Target, a NUDIX domain-containing protein from Mycoplasmatota: MRRYNLIMVLDPSEQHILMCHRQSDPYKGKYNLVGGKIDDGEVIINSAYRELFEETGITRDEITLYPYLDFLWHPIKMSMNVFIGRLKHSVTLVEEVHPLTWVSINENFFDSDLYAGEGNIGHMVQIYHEIRGEIFDN

Starting nanobody binder, numbered sequentially along its chain: QVQLQESGGGLVQAGGSLRLSCAASGTTEGIFFMGWYRQAPGKEREFVATIIKSRKPYYADSVKGRFTISRDNAKNTVYLQMNSLKPEDTAVYYCAVWKVLRRMEQYWGQGTQVTVSS

Every structure here, and every gain, loss or lack of change, is a computational estimate rather than a measurement.

How does the starting binder fare with p.Phe33Ile, p.Thr50Gln, p.Ile52Leu and p.Val100Ile? Its Phe33 lies against target His123, Gln126 and Ile127, while Thr50 touches target Phe110 and hydrogen-bonds to His123. Binder Ile52 grazes target Gln126 and Glu130, and Val100 meets target Ile127.

Prediction: The variant greatly underperforms in silico, leaving the starting design as the incumbent. No reliable pose emerges, but losing a ring at 33 or lengthening residue 50 may spoil the fit around target His123.

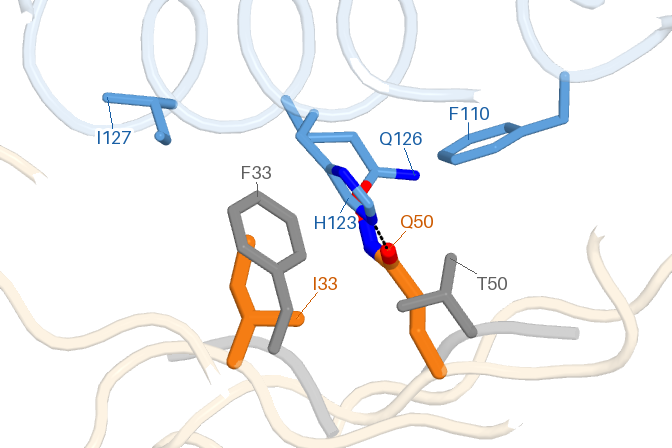
Binder p.Thr50Gln and p.Phe33Ile (old side chains gray, new orange) with target Phe110, His123, Gln126 and Ile127 (blue). These views use one predicted model apiece and draw its polar contacts as dashes; the text follows the consensus of the predictions, so the two can differ.

What follows from p.Tyr58Asp and p.Arg103Lys? Binder Tyr58, in CDR2, contacts target Phe110 and hydrogen-bonds to Gln126; Arg103, in CDR3, rests against target Asp70.

Prediction: Predicted binding is weaker, with an uncertain pose. Aspartate probably serves poorly beside target Phe110 because it trades aromatic surface for charge.

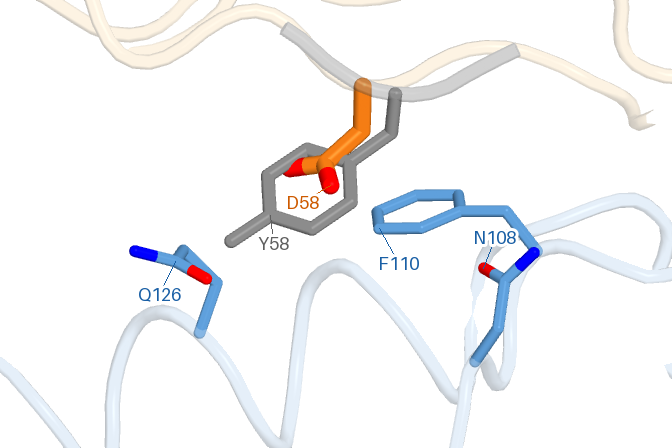
Binder p.Tyr58Asp with target Asn108, Phe110 and Gln126.

What do p.Phe32Tyr, p.Phe33Glu, p.Ile52Leu and p.Arg103Ser do together? The binder's CDR1 phenylalanines cover target helix residues His123, Gln126, Ile127 and Glu130. Binder Ile52 skims that helix, and Arg103 meets target Asp70.

Prediction: This combination underperforms in silico and cannot be placed reliably. Burying a carboxylate at 33 is a plausible cause, though no substitution is isolated.

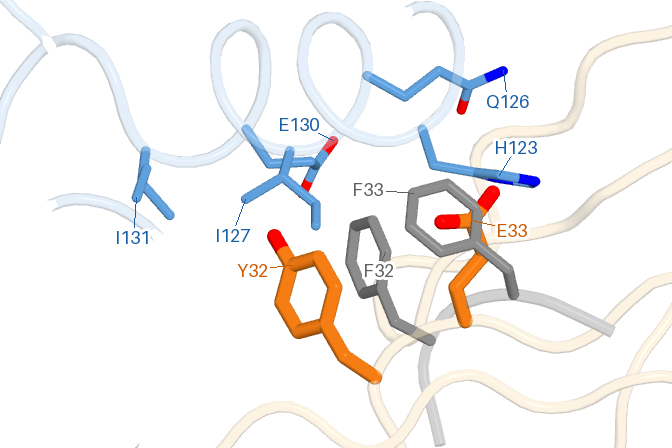
Binder p.Phe33Glu and p.Phe32Tyr with target His123, Gln126, Ile127 and Glu130.

How do the CDR2 substitutions p.Ile52Ala and p.Tyr58His fare? Binder Ile52 only brushes target Gln126 and Glu130, whereas Tyr58 leans on target Phe110 and bonds to Gln126.

Prediction: The pair outperforms in silico and gives a new incumbent. His58 keeps the Phe110 contact and Gln126 hydrogen bond, and Ala52 grazes target Glu130. Binder Ser54 gains a hydrogen bond to Glu130, while binder Trp108 leaves target Pro75. The smaller side chains may let CDR2 settle nearer the helix.

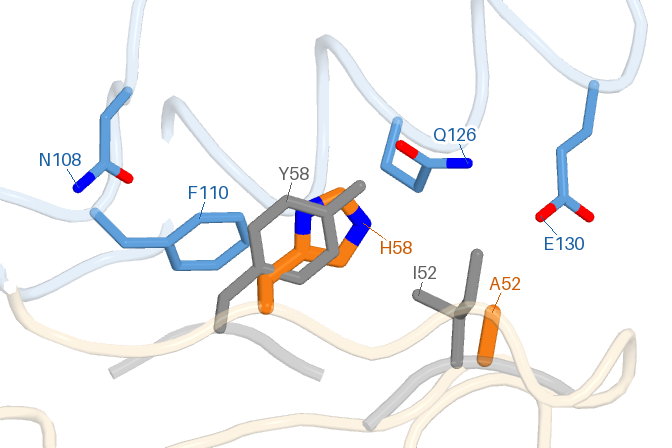
Binder p.Tyr58His and p.Ile52Ala with target Asn108, Phe110, Gln126 and Glu130.

What happens with p.Thr50Ile and p.Ser54Tyr? Binder Thr50 touches target Phe110 and hydrogen-bonds to His123; Ser54 bonds to target Glu130.

Prediction: Predicted binding is much weaker, and the pose is unresolved. Isoleucine lacks a hydroxyl and tyrosine holds its own much farther out, so both bonds may be lost.

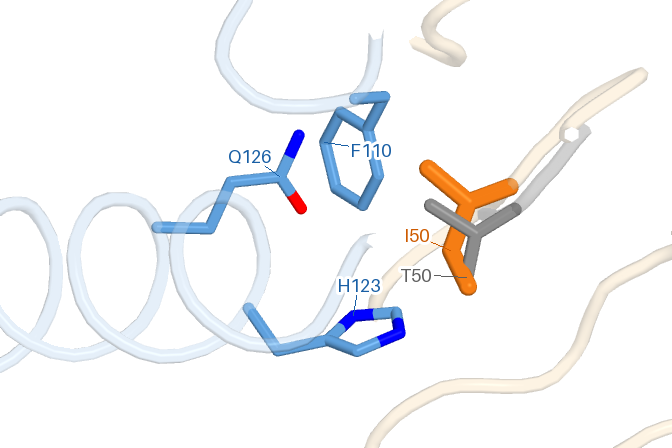
Binder p.Thr50Ile with target Phe110, His123 and Gln126.

What is the effect of p.Phe32Gln and p.Phe33Gly? In the incumbent, Phe32 contacts target Glu130, and Phe33 covers target His123, Gln126 and Ile127.

Prediction: This step underperforms heavily in silico, without a dependable pose. Removing both rings probably strips away much of the surface CDR1 lays against the helix.

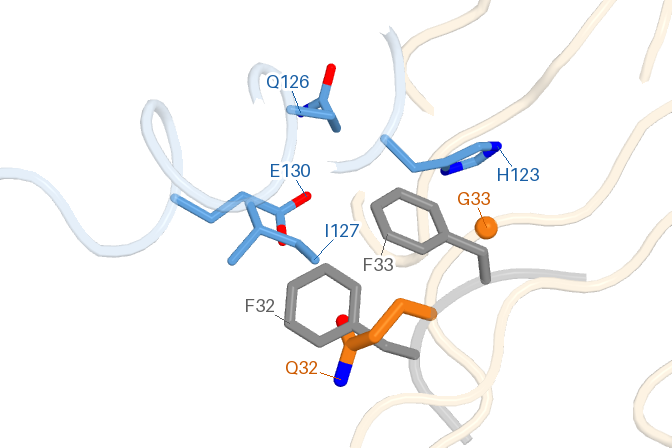
Binder p.Phe33Gly and p.Phe32Gln with target His123, Gln126, Ile127 and Glu130.

How does the binder respond to p.Thr50Pro, p.Trp98His, p.Val100Leu and p.Arg103Asn? Its Thr50 and Trp98 both hydrogen-bond to target His123, and touch target Phe110 and Trp73 respectively. Val100 meets target Ile127, and Arg103 target Asp70.

Prediction: Predicted binding is far weaker, and the pose shifts. Pro50 still touches Phe110 and His98 touches His123, but both hydrogen bonds disappear. Leu100 reaches target Leu69 and Ile127, while Asn103 hardly engages. Binder Tyr37 and Gln106 also lose their bonds to the target backbone, suggesting that the His123 bonds help hold the whole interface in register.

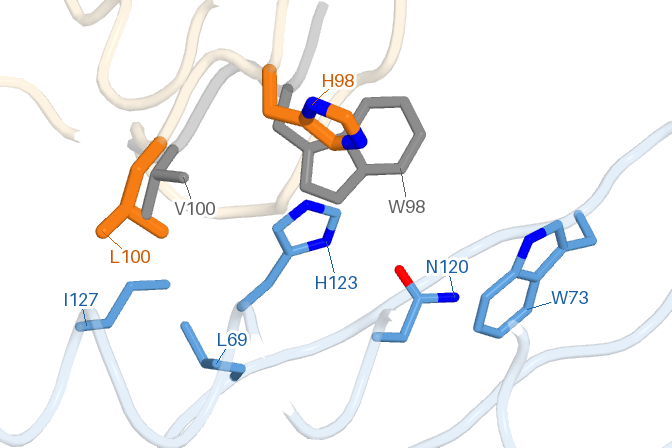
Binder p.Trp98His and p.Val100Leu with target Leu69, Trp73, Asn120, His123 and Ile127.

What comes of p.His58Leu, p.Trp98His, p.Arg103Lys and p.Gln106Glu? Binder His58 engages target Phe110 and Gln126, Trp98 target Trp73 and His123, and Arg103 target Asp70. Binder Gln106 bonds to the backbone of target Leu72 and touches Trp73 and His74.

Prediction: The variant underperforms by a wide margin in silico, with no trustworthy pose. Possible reasons are the lost aromatic surface and glutamate's inability to donate a hydrogen bond as glutamine can.

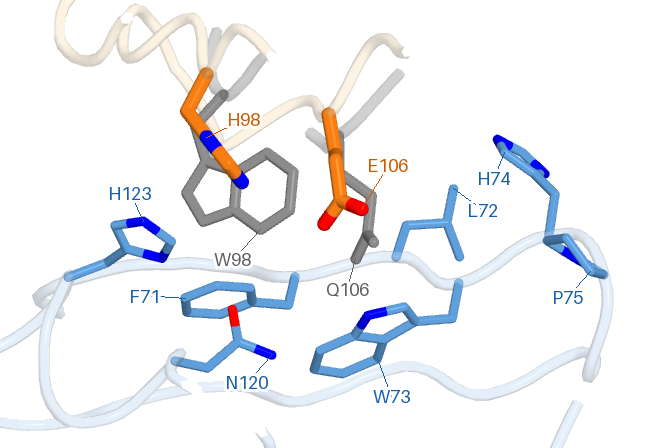
Binder p.Gln106Glu and p.Trp98His with target Leu72, Trp73, His74 and His123.

What about p.Thr50Leu with p.His58Trp? Both binder residues touch target Phe110, with Thr50 hydrogen-bonded to target His123 and His58 to target Gln126.

Prediction: Much weaker binding is predicted, and placement is uncertain. The larger side chains may crowd Phe110, and leucine cannot replace threonine's hydrogen bond.

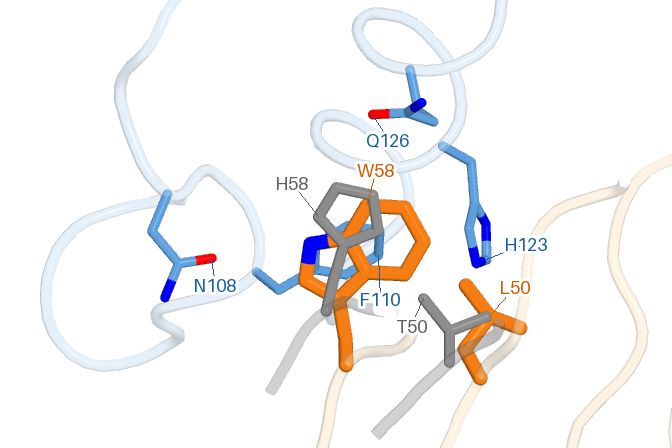
Binder p.His58Trp and p.Thr50Leu with target Asn108, Phe110, His123 and Gln126.

How do p.Ala52Leu, p.His58Tyr, p.Trp98Phe and p.Met104Leu fare? Binder Ala52 grazes target Glu130, His58 engages target Phe110 and Gln126, and Trp98 meets target Trp73 and His123. Binder Met104 contacts target Leu69 and Phe71 and pairs backbones with Asp70.

Prediction: The set underperforms in silico. Leu52 and Tyr58 press against target Gln126, Leu104 keeps methionine's contacts and adds target Ile127, and the framework gains contacts with target Pro75 and Glu118. However, Phe98 loses the Trp73 contact and His123 hydrogen bond, and binder Ser54 releases Glu130. These losses may outweigh the added packing.

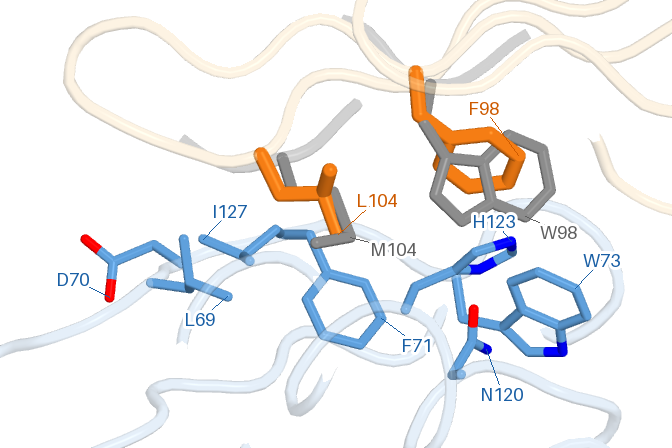
Binder p.Met104Leu and p.Trp98Phe with target Leu69, Phe71, Trp73, His123 and Ile127.

What do p.Val100Pro and p.Gln106Val do in CDR3? Binder Val100 touches target Ile127; Gln106 bonds to target Leu72's backbone and lies against Trp73 and His74.

Prediction: Predicted binding is far weaker. Pro100 makes no lasting contact, and Val106 touches target Phe71 instead of the former partners. Proline may distort the loop, and valine's side chain cannot hydrogen-bond to the strand.

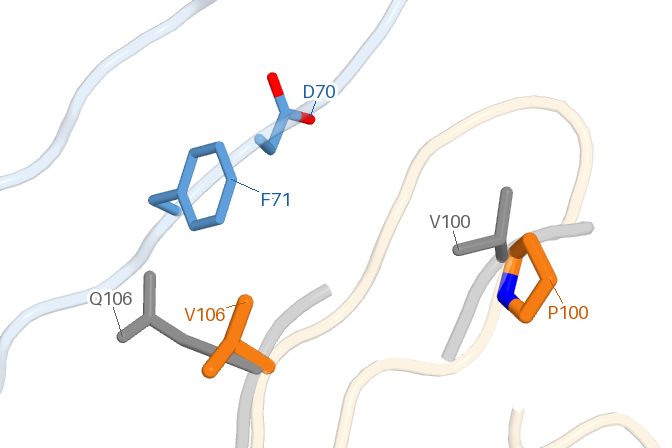
Binder p.Gln106Val and p.Val100Pro with target Asp70 and Phe71, the old binder overlaid on the new pose.

What results from p.Phe33Leu, p.Ala52Pro, p.Arg103Lys and p.Met104Trp? Binder Phe33 covers the target helix, which Ala52 skims at Glu130. Binder Arg103 and Met104 line the target strand from Leu69 to Phe71.

Prediction: In silico, this step underperforms severely and yields no reliable pose. A lost ring at 33, a constrained backbone at 52 or excess bulk at 104 could each contribute.

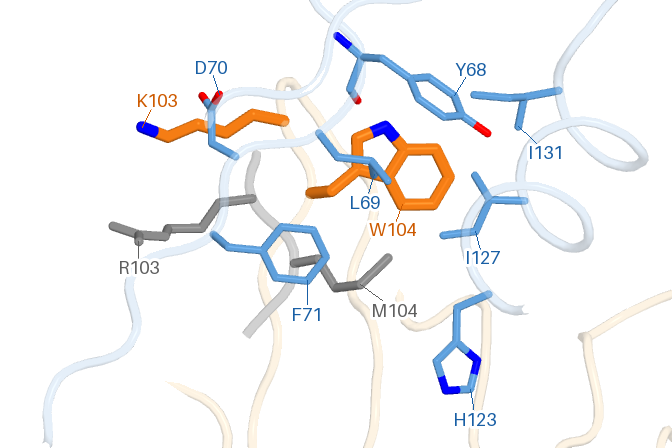
Binder p.Met104Trp and p.Arg103Lys with target Leu69, Asp70, Phe71 and Ile127.

How does the binder take p.Phe32Val, p.Thr50Lys, p.Trp98Ser and p.Arg103Leu? Its Phe32 meets target Glu130, Thr50 and Trp98 bond to target His123, and Arg103 touches target Asp70.

Prediction: Binding is predicted to be much weaker, with the pose in doubt. A long, charged lysine probably fits badly between target Phe110 and His123, and serine may leave a cavity at 98.

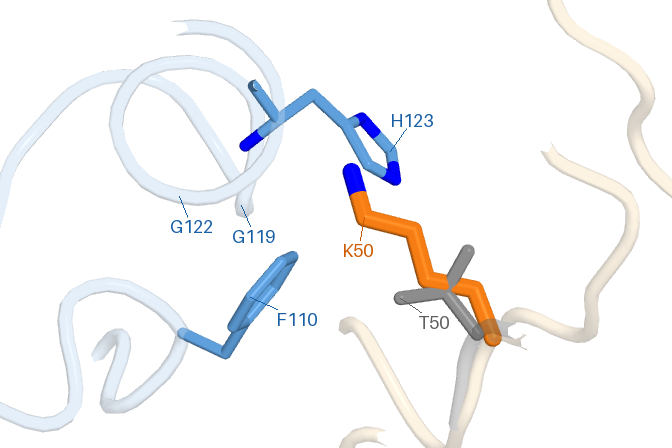
Binder p.Thr50Lys with target Phe110, Gly119, Gly122 and His123, the variant overlaid on the earlier design's pose.

What follows from p.His58Phe, p.Tyr59His, p.Val100Leu and p.Arg103Thr? Binder His58 touches target Phe110 and bonds to Gln126, Tyr59 grazes target Asn108, Val100 meets target Ile127, and Arg103 target Asp70.

Prediction: The variant outperforms the incumbent in silico, and all four substitutions carry forward. Phe58 lies against Phe110 and Gln126 without the hydrogen bond, while the others keep their partners. Better nonpolar packing is possible, but the contacts do not clearly explain the gain.

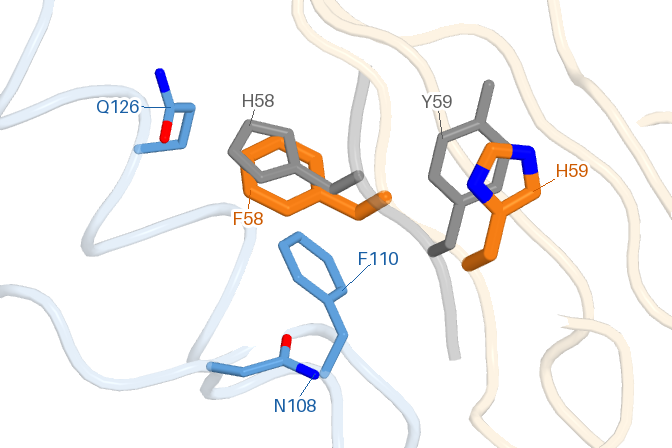
Binder p.His58Phe and p.Tyr59His with target Asn108, Phe110 and Gln126.

What happens with p.Phe32Tyr and p.Phe58His? Binder Phe32 now rests on target Ile127 and Glu130, and Phe58 on target Phe110 and Gln126.

Prediction: Predicted binding is stronger, and both substitutions are kept. Tyr32 retains its packing and hydrogen-bonds to Glu130, while His58 restores the Gln126 bond. Binder Lys56 reaches target Gln126, Trp98 bonds to target Asn120, and Leu100 moves from target Ile127 to Leu69. Rings that also hydrogen-bond plausibly suit this partly polar helix, though neither substitution is tested alone.

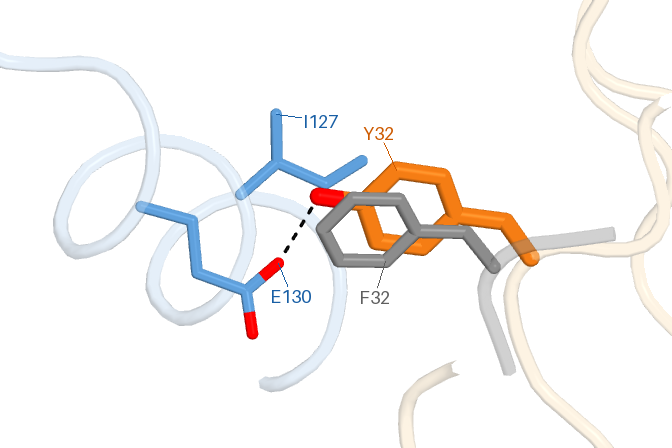
Binder p.Phe32Tyr with target Ile127 and Glu130.

This incumbent is the best design overall, far outperforming the start in silico with a confidently modelled interface. It carries p.Phe32Tyr, p.Ile52Ala, p.Tyr58His, p.Tyr59His, p.Val100Leu and p.Arg103Thr.

Final sequence: QVQLQESGGGLVQAGGSLRLSCAASGTTEGIYFMGWYRQAPGKEREFVATIAKSRKPHHADSVKGRFTISRDNAKNTVYLQMNSLKPEDTAVYYCAVWKLLRTMEQYWGQGTQVTVSS

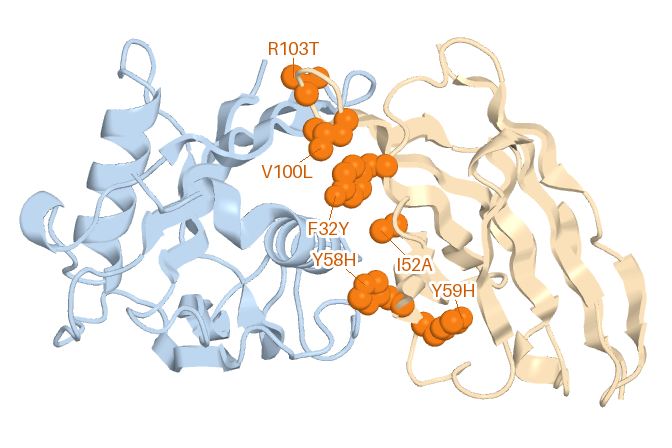
The final complex, with the target pale blue, the binder pale orange and side chains that differ from the start as orange spheres.

Against this target, the predictions favor aromatic packing combined with well-placed hydrogen bonds. On the target helix, that means binder Phe33 across His123, Gln126 and Ile127, with binder Tyr32 and Ser54 offering hydroxyls to Glu130. Target His123 is best served by a small, hydrogen-bonding Thr50 and a large Trp98. Histidine or phenylalanine at 58 suits target Phe110, alongside a small residue at 52. Along the target strand from Leu69 to Trp73, the favored binder has an aliphatic residue at 100, Met104 pairing backbones and Gln106 supplying an amide; position 103 need not be charged.

The predictions disfavor removing the ring at 33, replacing Thr50 or Gln106, shrinking Trp98, and placing aspartate at 58 or proline at 100. Because every step combines substitutions, each of these preferences remains an inference.